The target is a putative Fis-like DNA-binding protein from Comamonadaceae.

Target sequence: MTSDDLPADRPHASAGLEQCVRDSLHSYFRDLGGETPDGVYDMVVRLVEKPLLEVVMSHADHNQSRAAQWLGLNRNTLRKKLASHQLL

Starting antibody Fv, numbered sequentially along each chain: VH: EVQLVQSGAEVKKPGASVKVSCKASGYTFTSYAIHWVRQAPGQGLEWIGYIKPEDGGTTYRRKFQGRVTMTADTSTSTVYMELSSLRSEDTAVYYCARTYRYRLALKYWGQGTLVTVSS VL: DVQVTQSPSSLSASVGDRVTITCRSSQSLRHFFGIYALSWYLHKPGKAPQLLIYEASTRASGVPDRFSGSGSGTDFTLTISSLQPEDFATYYCQQRQEGVITFGQGTKVEIK

Folding the sequences together gives this model.
Amino acid sequence: MTSDDLPADRPHASAGLEQCVRDSLHSYFRDLGGETPDGVYDMVVRLVEKPLLEVVMSHADHNQSRAAQWLGLNRNTLRKKLASHQLL
Amino acid sequence: EVQLVQSGAEVKKPGASVKVSCKASGYTFTSYAIHWVRQAPGQGLEWIGYIKPEDGGTTYRRKFQGRVTMTADTSTSTVYMELSSLRSEDTAVYYCARTYRYRLALKYWGQGTLVTVSS
Amino acid sequence: DVQVTQSPSSLSASVGDRVTITCRSSQSLRHFFGIYALSWYLHKPGKAPQLLIYEASTRASGVPDRFSGSGSGTDFTLTISSLQPEDFATYYCQQRQEGVITFGQGTKVEIK
Repeated sequence: MTSDDLPADRPHASAGLEQCVRDSLHSYFRDLGGETPDGVYDMVVRLVEKPLLEVVMSHADHNQSRAAQWLGLNRNTLRKKLASHQLL
Repeated sequence: EVQLVQSGAEVKKPGASVKVSCKASGYTFTSYAIHWVRQAPGQGLEWIGYIKPEDGGTTYRRKFQGRVTMTADTSTSTVYMELSSLRSEDTAVYYCARTYRYRLALKYWGQGTLVTVSS
Repeated sequence: DVQVTQSPSSLSASVGDRVTITCRSSQSLRHFFGIYALSWYLHKPGKAPQLLIYEASTRASGVPDRFSGSGSGTDFTLTISSLQPEDFATYYCQQRQEGVITFGQGTKVEIK
């Protein structure tokens, strides 16, 4: 369900990023033509997730416990995500 | 291990048809389209089109519309490309290829099938 | 259809040389999260093409780090930082737009 009932005085807080994701996905689907997409959720999430982890890990002096705390993730979850992006 | 194994070389006369097969293994056959690309002697790579095995849907490059037919047999994990009304300029090595994840590049290629069209 | 043109059509080089091949699109390619649907392939006679670079700059698995890709918009490059004996081949760029795949005409890299 995608009902986006934003208040009139507060539209999307990250309109630039949100619009970029929309525009990029439309472009992607257009480039596929009729070919069936796969892995779109993972594609978008991993693309955003990698720079998120890179920047937070850098500011946390590469301390996994501190980064996990700042990210709101448990330590094991962060470690798995770092491994999947080859950032260990 | 993803593998695409193609049928053997063909020699045909002008006006005939040729049907090249591409048997896939090592992945879920219906999850990826199979593309066809050819290379004529002394020429570059030329994309022909693709077939989606899941529903048989096809897209052909405009140049080949009306002469090419692609089909898929899910029971044997095999796609076929048939090219009709052959001319000498159709002499080429024909490749089947499967896309990578996200469908933008062609990662896995068959070994190629030489089709020679001569009188 | 978007056309892509490679330059040069052929070149002669020695082992150890730095080689740069360009691919120019007739239209600015759409990018996808800052990534372009542009790929590079290596092709040797009697063998299937081999994917080297996808998304303009990402090396495919198993491709040596001497191969790199860059570019944006209409201009893309493949660079081989130190040419090896196995790198003498024909190289193709490939784009995908509107469901259509187009290859460049190829660049033959020959031993000097």

Everything said here about structures and binding comes from computational prediction, with nothing measured.

What's the likely effect of glycine in place of heavy-chain H:Arg103 and valine in place of light-chain L:Phe32? On the target, whose residues carry no prefix, the arginine lies against Leu32, Glu35 and Asp38 and hydrogen-bonds to the Thr36 backbone. The phenylalanine covers Ser24, Tyr28 and Met43.

Likely no real change in predicted binding, so the start remains the working design. Valine keeps only Ser24, and glycine hardly reaches the target. A new hydrogen bond from H:Tyr32 to Asp38 may partly compensate.

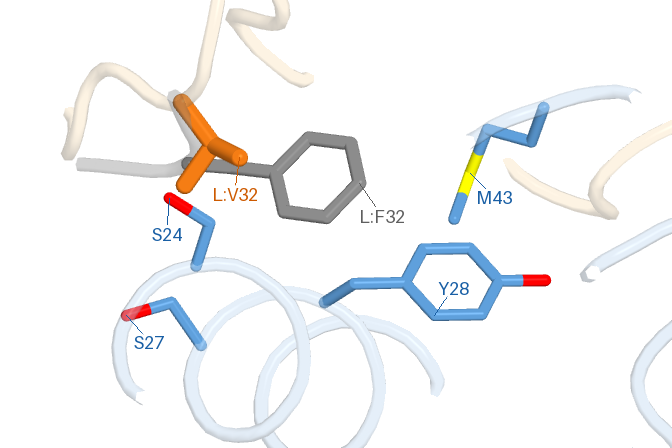
Valine (orange) in place of L:Phe32 (gray) is shown with target residues Ser24, Tyr28 and Met43 (blue). Only one of the repeated predictions is pictured each time, with dashes for its possible hydrogen bonds; the text goes by what most predictions agree on, which may be fewer bonds.

How do serine in place of H:Arg101 and isoleucine in place of L:Gln97 affect the bound state? The arginine only grazes Asp38 and Asp42, and the glutamine Asp31.

The bound state is predicted to be destabilised, and no reliable pose emerges. Such faint contacts explain little, though removing a positive charge near two aspartates may matter.

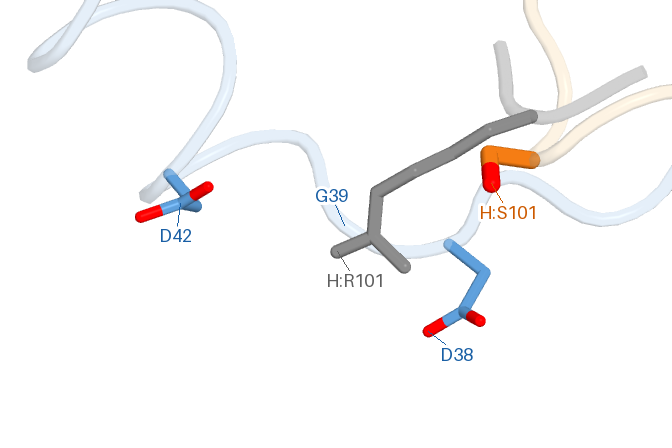
Serine in place of H:Arg101 is shown near Asp38 and Asp42.

Does tyrosine in place of L:Phe33, with alanine in place of L:Arg96, improve binding, or is it a liability? The phenylalanine rests on Val21, Ser24, Val44 and Leu47. The arginine forms a salt bridge with Glu35 and hydrogen-bonds to the backbone of Asp31 and Leu32.

It's a large predicted liability, leaving the antibody's position uncertain. Alanine cannot pair with an acid, and tyrosine brings a hydroxyl to a mostly hydrophobic patch. Either could be responsible.

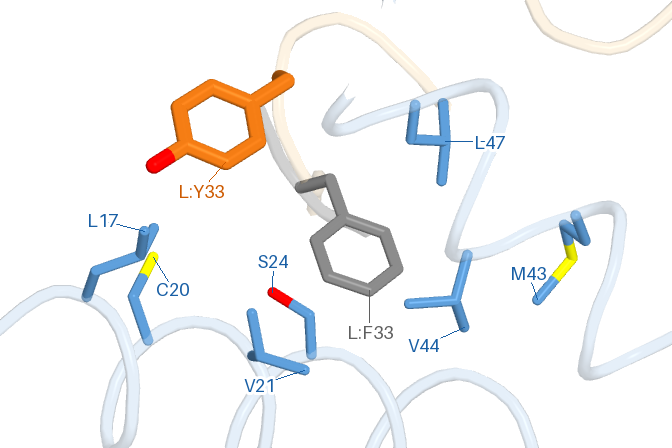
Tyrosine in place of L:Phe33 is shown with Val21, Ser24, Val44 and Leu47.

Where does a variant with lysine in place of H:Arg103 and glutamate in place of L:His31 stand? The arginine contacts Leu32, Glu35, Asp38 and the Thr36 backbone, while the histidine brushes Ser27.

It stands ahead in predicted binding, and both swaps enter the working design. Lysine keeps the Glu35 contact and the Thr36 hydrogen bond, while glutamate just reaches Ser24. L:Phe32 trades Met43 for Ser27, and L:Arg96 loses its bonds to the target backbone. These contacts don't readily explain the gain.

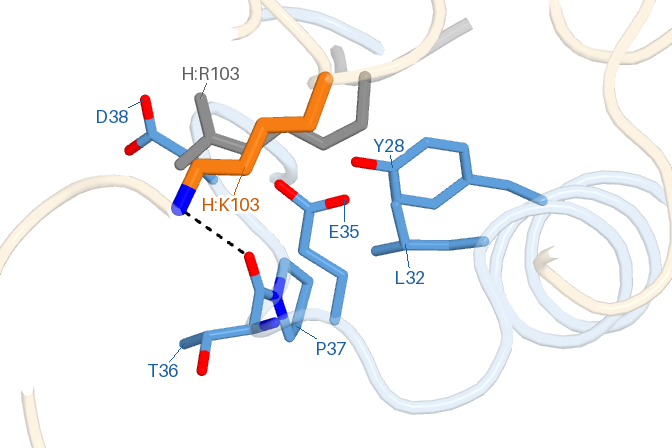
Lysine in place of H:Arg103 is shown with Leu32, Glu35, Thr36 and Asp38.

Would asparagine in place of H:Tyr50 and histidine in place of H:Lys52 improve the working design? The tyrosine leans on Glu35 and hydrogen-bonds to its backbone, and the lysine bonds to the Gly34 backbone.

No, the prediction is a setback. Asparagine scarcely meets Glu35, histidine only skims Thr36, and H:His35 and H:Glu54 lose their hydrogen bonds to these two target residues. The shorter side chains probably cannot hold this target loop as well.

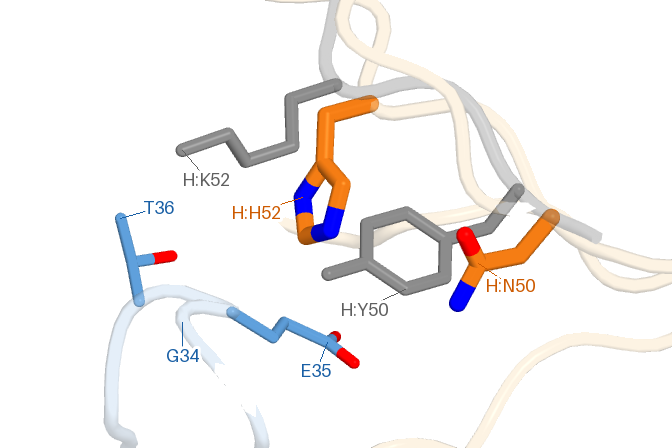
Asparagine in place of H:Tyr50 and histidine in place of H:Lys52 are shown with Gly34, Glu35 and Thr36.

What do methionine in place of H:Tyr102 and leucine in place of L:Glu98 do to the interaction? The tyrosine covers Gly39 and Met43 and hydrogen-bonds to Asp42 and, through its backbone, Tyr28. The glutamate lies against Arg30, near the like charge of Asp31, and makes backbone bonds with both.

They are predicted to loosen it greatly, with no dependable pose. Methionine lacks the ring and hydroxyl, and leucine puts a greasy group beside charged residues, so both may contribute.

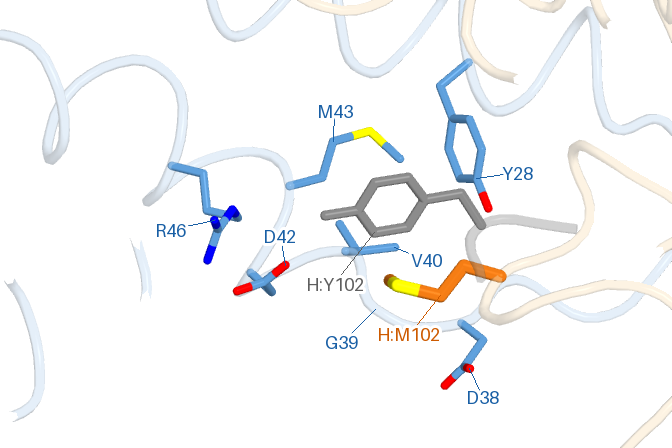
Methionine in place of H:Tyr102 is overlaid on the working design's pose, with Tyr28, Gly39, Asp42 and Met43.

What's the likely effect of isoleucine in place of L:Arg96 and tyrosine in place of L:Gln97? The arginine pairs with Glu35, while the glutamine makes only glancing contact with Asp31.

Likely a large loss, as the prediction finds no convincing complex. Both trials that remove L:Arg96 fare very badly, which suggests its salt bridge matters, although each includes a second swap.

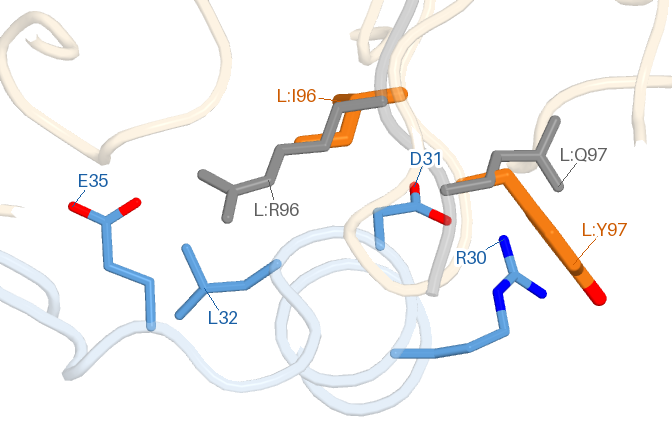
Isoleucine in place of L:Arg96 and tyrosine in place of L:Gln97 are shown with Asp31, Leu32 and Glu35.

How would you characterise the impact of lysine in place of L:Ala37 and tyrosine in place of L:Gln97? Both old residues sit at the edge of contact with Asp31.

The modelled bound state is about as stable as before, and neither swap is kept. Lysine gains a salt bridge with Asp31 and a hydrogen bond to Ser27, perhaps offset by repulsion from the target's Arg30. Tyrosine merely brushes Arg30 and Asp31. Its tolerance here points to the loss of L:Arg96 as the previous trial's likelier problem.

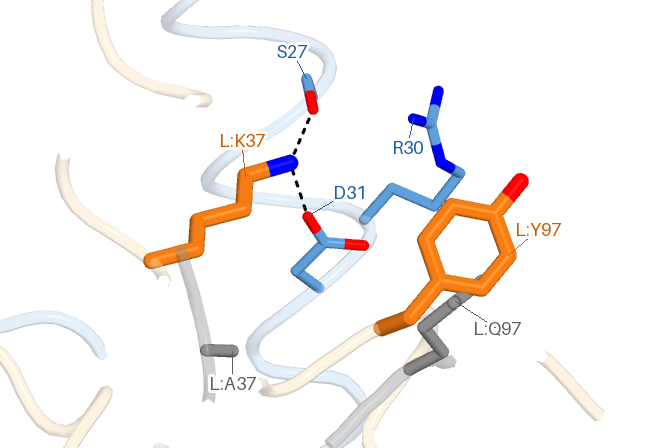
Lysine in place of L:Ala37 and tyrosine in place of L:Gln97 are shown with Ser27, Arg30 and Asp31.

Is asparagine in place of H:His35, with methionine in place of H:Tyr102, an improvement or a liability? The histidine hydrogen-bonds to Glu35, and the tyrosine contacts Tyr28, Gly39, Asp42 and Met43.

It's computed to be a severe liability, with no trustworthy arrangement of the partners. A second large loss involving this methionine casts suspicion on it, but shortening a partner of Glu35 could also hurt.

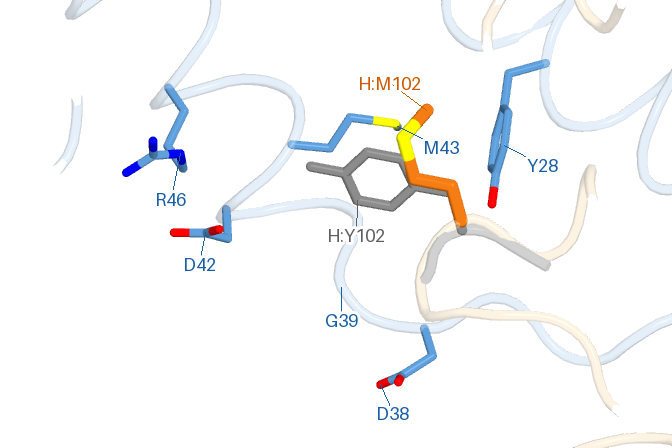
Methionine in place of H:Tyr102 is shown with Tyr28, Gly39, Asp42 and Met43.

Where do asparagine in place of H:Tyr50 and isoleucine in place of L:Phe33 leave us? The tyrosine holds Glu35, and the phenylalanine now spans Val21, Ser24, Leu25, Met43, Val44 and Leu47.

Behind the working design in predicted binding. Both new residues make only marginal contact, although neighbouring L:Phe32 picks up Val44 and Leu47. Smaller side chains seem unable to cover what the two rings cover.

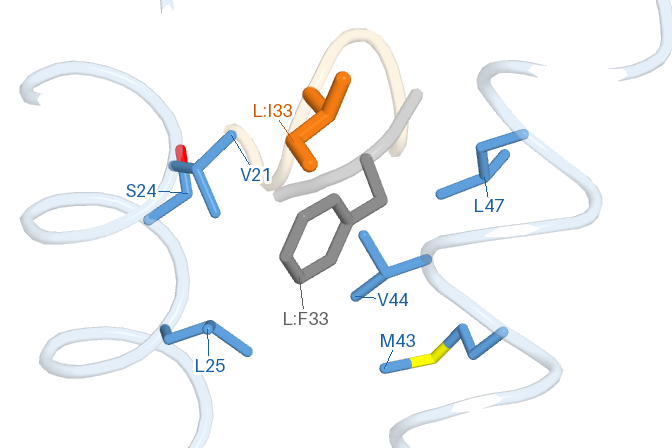
Isoleucine in place of L:Phe33 is shown with Val21, Leu25, Val44 and Leu47.

Would lysine in place of L:Arg30 and tryptophan in place of L:Gly99 give us a better binder? The arginine lies along the target's Ser27 and Arg30 and forms a salt bridge with Asp31. The glycine bonds to Asp31, backbone to backbone.

No, a major setback is predicted, and the pose is unresolved. Such a close backbone approach probably leaves little room for tryptophan, though lysine's shorter reach may also count.

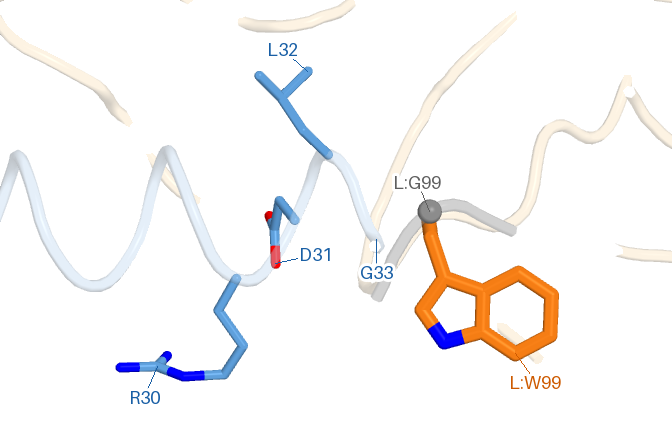
Tryptophan in place of L:Gly99 is shown with Arg30, Asp31, Leu32 and Gly33.

What happens to the interaction with aspartate in place of H:Lys103 and isoleucine in place of L:Phe33? The lysine meets Glu35 and the Thr36 backbone, and the phenylalanine covers the patch around Val21 and Val44.

It is expected to loosen sharply, and no clear pose is found. Aspartate brings negative charge toward an acidic loop, plausibly compounding the poorer packing already seen with this isoleucine.

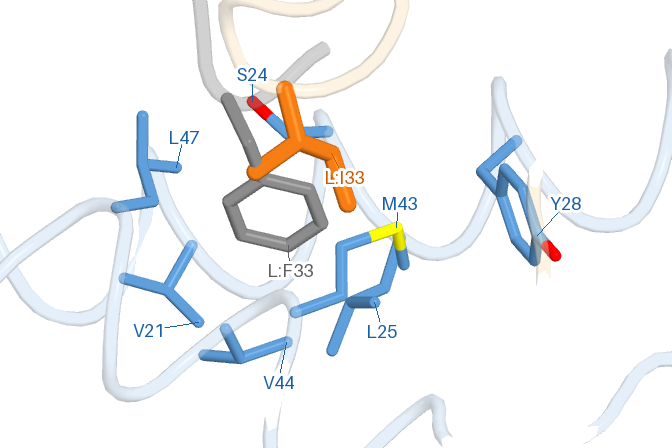
Isoleucine in place of L:Phe33 is shown with Val21, Tyr28, Met43 and Val44.

What's the likely effect of valine in place of H:Ala33 and leucine in place of L:Phe33? The alanine sits against Glu35, and the phenylalanine against the same hydrophobic patch.

Likely a steep loss in predicted binding, without a credible placement on the target. Valine may crowd Glu35, and leucine, though hydrophobic, lacks a broad, flat ring. Even conservative swaps can be costly together.

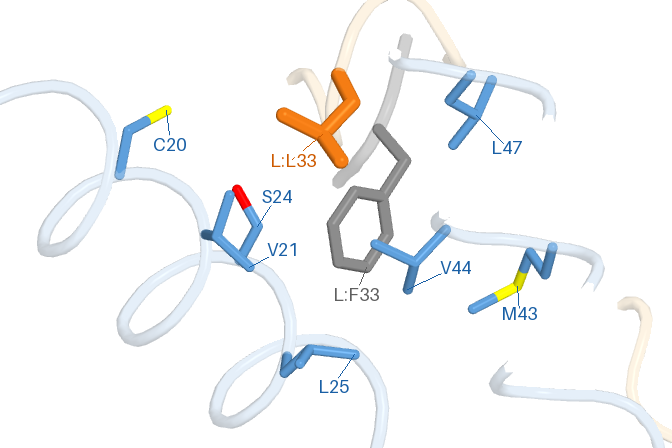
Leucine in place of L:Phe33 is shown with Val21, Leu25, Val44 and Leu47.

How does the bound state respond to arginine in place of H:Lys52 and arginine in place of L:Glu98? The lysine hydrogen-bonds to the Gly34 backbone, and the glutamate runs alongside Arg30 and Asp31.

It is destabilised in the model. H:Arg52 preserves the Gly34 bond, but L:Arg98 sets a positive charge against the target's Arg30, a plausible source of repulsion. The salt bridge from L:Arg30 to Asp31 and the hydrogen bond from H:Glu54 to Thr36 also disappear.

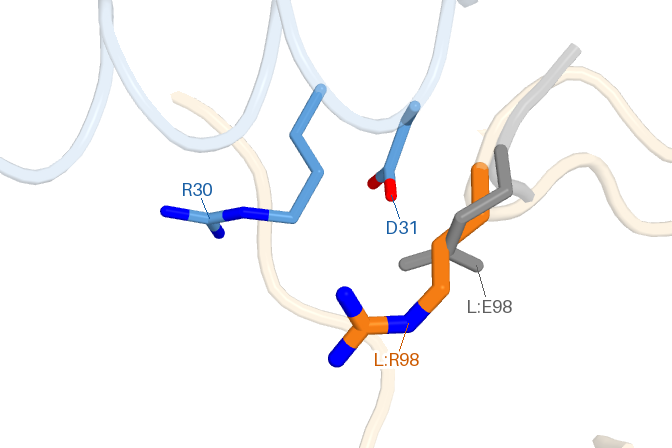
Arginine in place of L:Glu98 is shown with Arg30 and Asp31.

Does arginine in place of H:Thr99, with aspartate in place of L:Glu98, help binding or hinder it? The threonine hydrogen-bonds to Glu35, while the glutamate rests on Arg30 and makes backbone bonds with it and Asp31.

It greatly improves predicted binding, and both swaps join the working design. H:Arg99 forms a salt bridge with Glu35, presses against Leu32 and bonds to the Thr36 backbone, as H:Lys103 lets go of Glu35 and Thr36. L:Asp98 gains a salt bridge with Arg30, and H:Tyr32 bonds to Asp38. Better charge pairing is the probable reason, though the trial doesn't separate the swaps.

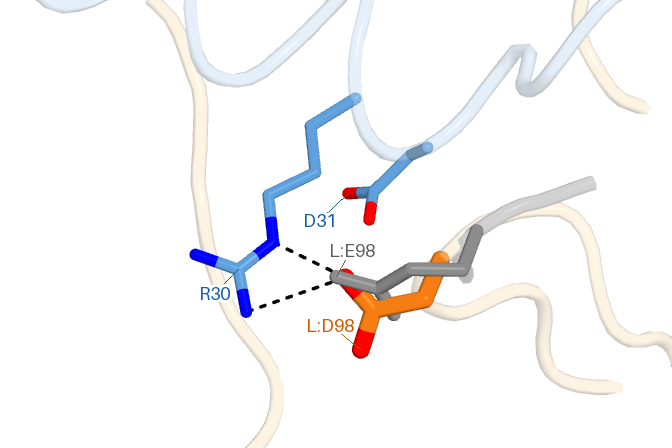
Aspartate in place of L:Glu98 is shown with Arg30 and Asp31.

Where does a variant with isoleucine in place of H:Tyr102 and glutamine in place of L:Asp98 stand? The tyrosine covers Gly39 and Met43, its backbone bonding to Tyr28 and Asp38. The aspartate pairs with Arg30 and makes a backbone bond to Asp31.

Far behind the working design, by prediction. Most contacts survive, but isoleucine loses the Asp38 bond and neutral glutamine cannot form the salt bridge. Those losses may contribute, yet they hardly account for so large a drop.

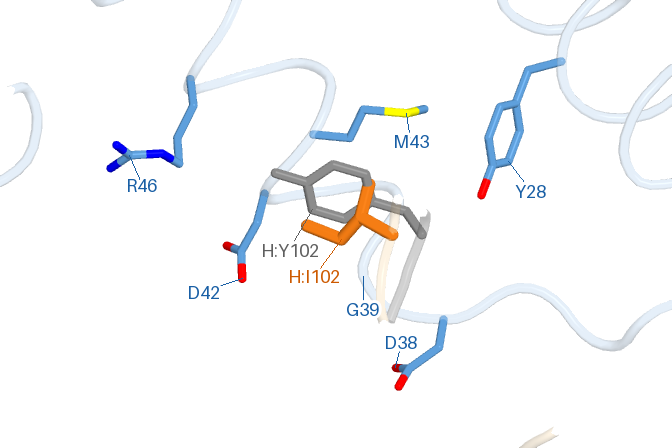
Isoleucine in place of H:Tyr102 is shown with Tyr28, Asp38, Gly39 and Met43.

Would asparagine in place of H:Lys52 and glutamate in place of L:Asp98 be an improvement? The lysine lies against Gly34 and Glu35 and bonds to the Gly34 backbone, while the aspartate pairs with Arg30.

No, it's predicted to be a lateral change, and the working design stays. Asparagine keeps the Gly34 bond and adds one to Thr36, and glutamate retains the salt bridge. Either acid seems to serve, hinting that H:Arg99 drives the earlier gain, though the accompanying asparagine leaves that uncertain.

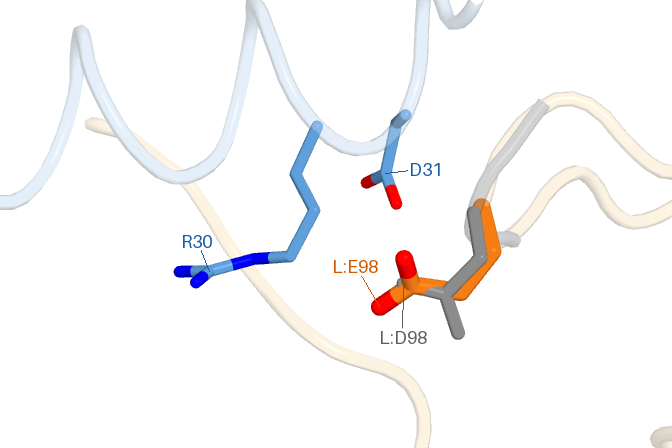
Glutamate in place of L:Asp98 is shown with Arg30 and Asp31.

The best design of the series therefore carries H:Arg99, H:Lys103, L:Glu31 and L:Asp98. It is predicted to bind far better than the start, with moderate confidence in the modelled interface.

Its sequence: VH: EVQLVQSGAEVKKPGASVKVSCKASGYTFTSYAIHWVRQAPGQGLEWIGYIKPEDGGTTYRRKFQGRVTMTADTSTSTVYMELSSLRSEDTAVYYCARRYRYKLALKYWGQGTLVTVSS VL: DVQVTQSPSSLSASVGDRVTITCRSSQSLREFFGIYALSWYLHKPGKAPQLLIYEASTRASGVPDRFSGSGSGTDFTLTISSLQPEDFATYYCQQRQDGVITFGQGTKVEIK

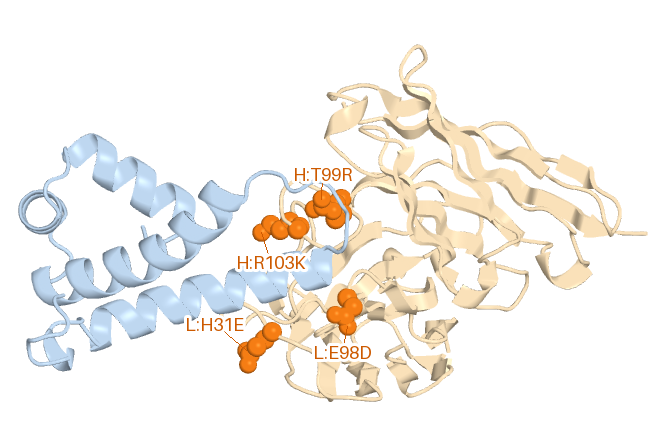
The whole final complex is shown with the target pale blue, the binder pale orange and side chains that differ from the start as orange spheres.

So what does this target want from a binder? Since the swaps come in pairs, the preference at any one position is an inference. Around Glu35 and its loop, the predictions favor positive charge and hydrogen-bond donors: arginines at H:99 and L:96, supported by H:His35, H:Tyr50 and a small H:Ala33. Lysine, arginine and asparagine at H:52 can all reach the Gly34 backbone.

On the helices, they favor aromatic rings, with L:Phe33 over Val21, Leu25, Val44 and Leu47, and H:Tyr102 against Met43 and nearby Gly39. Beside the target's Arg30 and Asp31, they favor matching charges, an acid at L:98 and arginine at L:30, with L:Gly99 letting the backbones meet.

They disfavor designs that remove L:Arg96, replace L:Phe33, H:Tyr50 or H:Tyr102, add bulk at L:99 or H:33, or bring like charges together through aspartate at H:103 or arginine at L:98.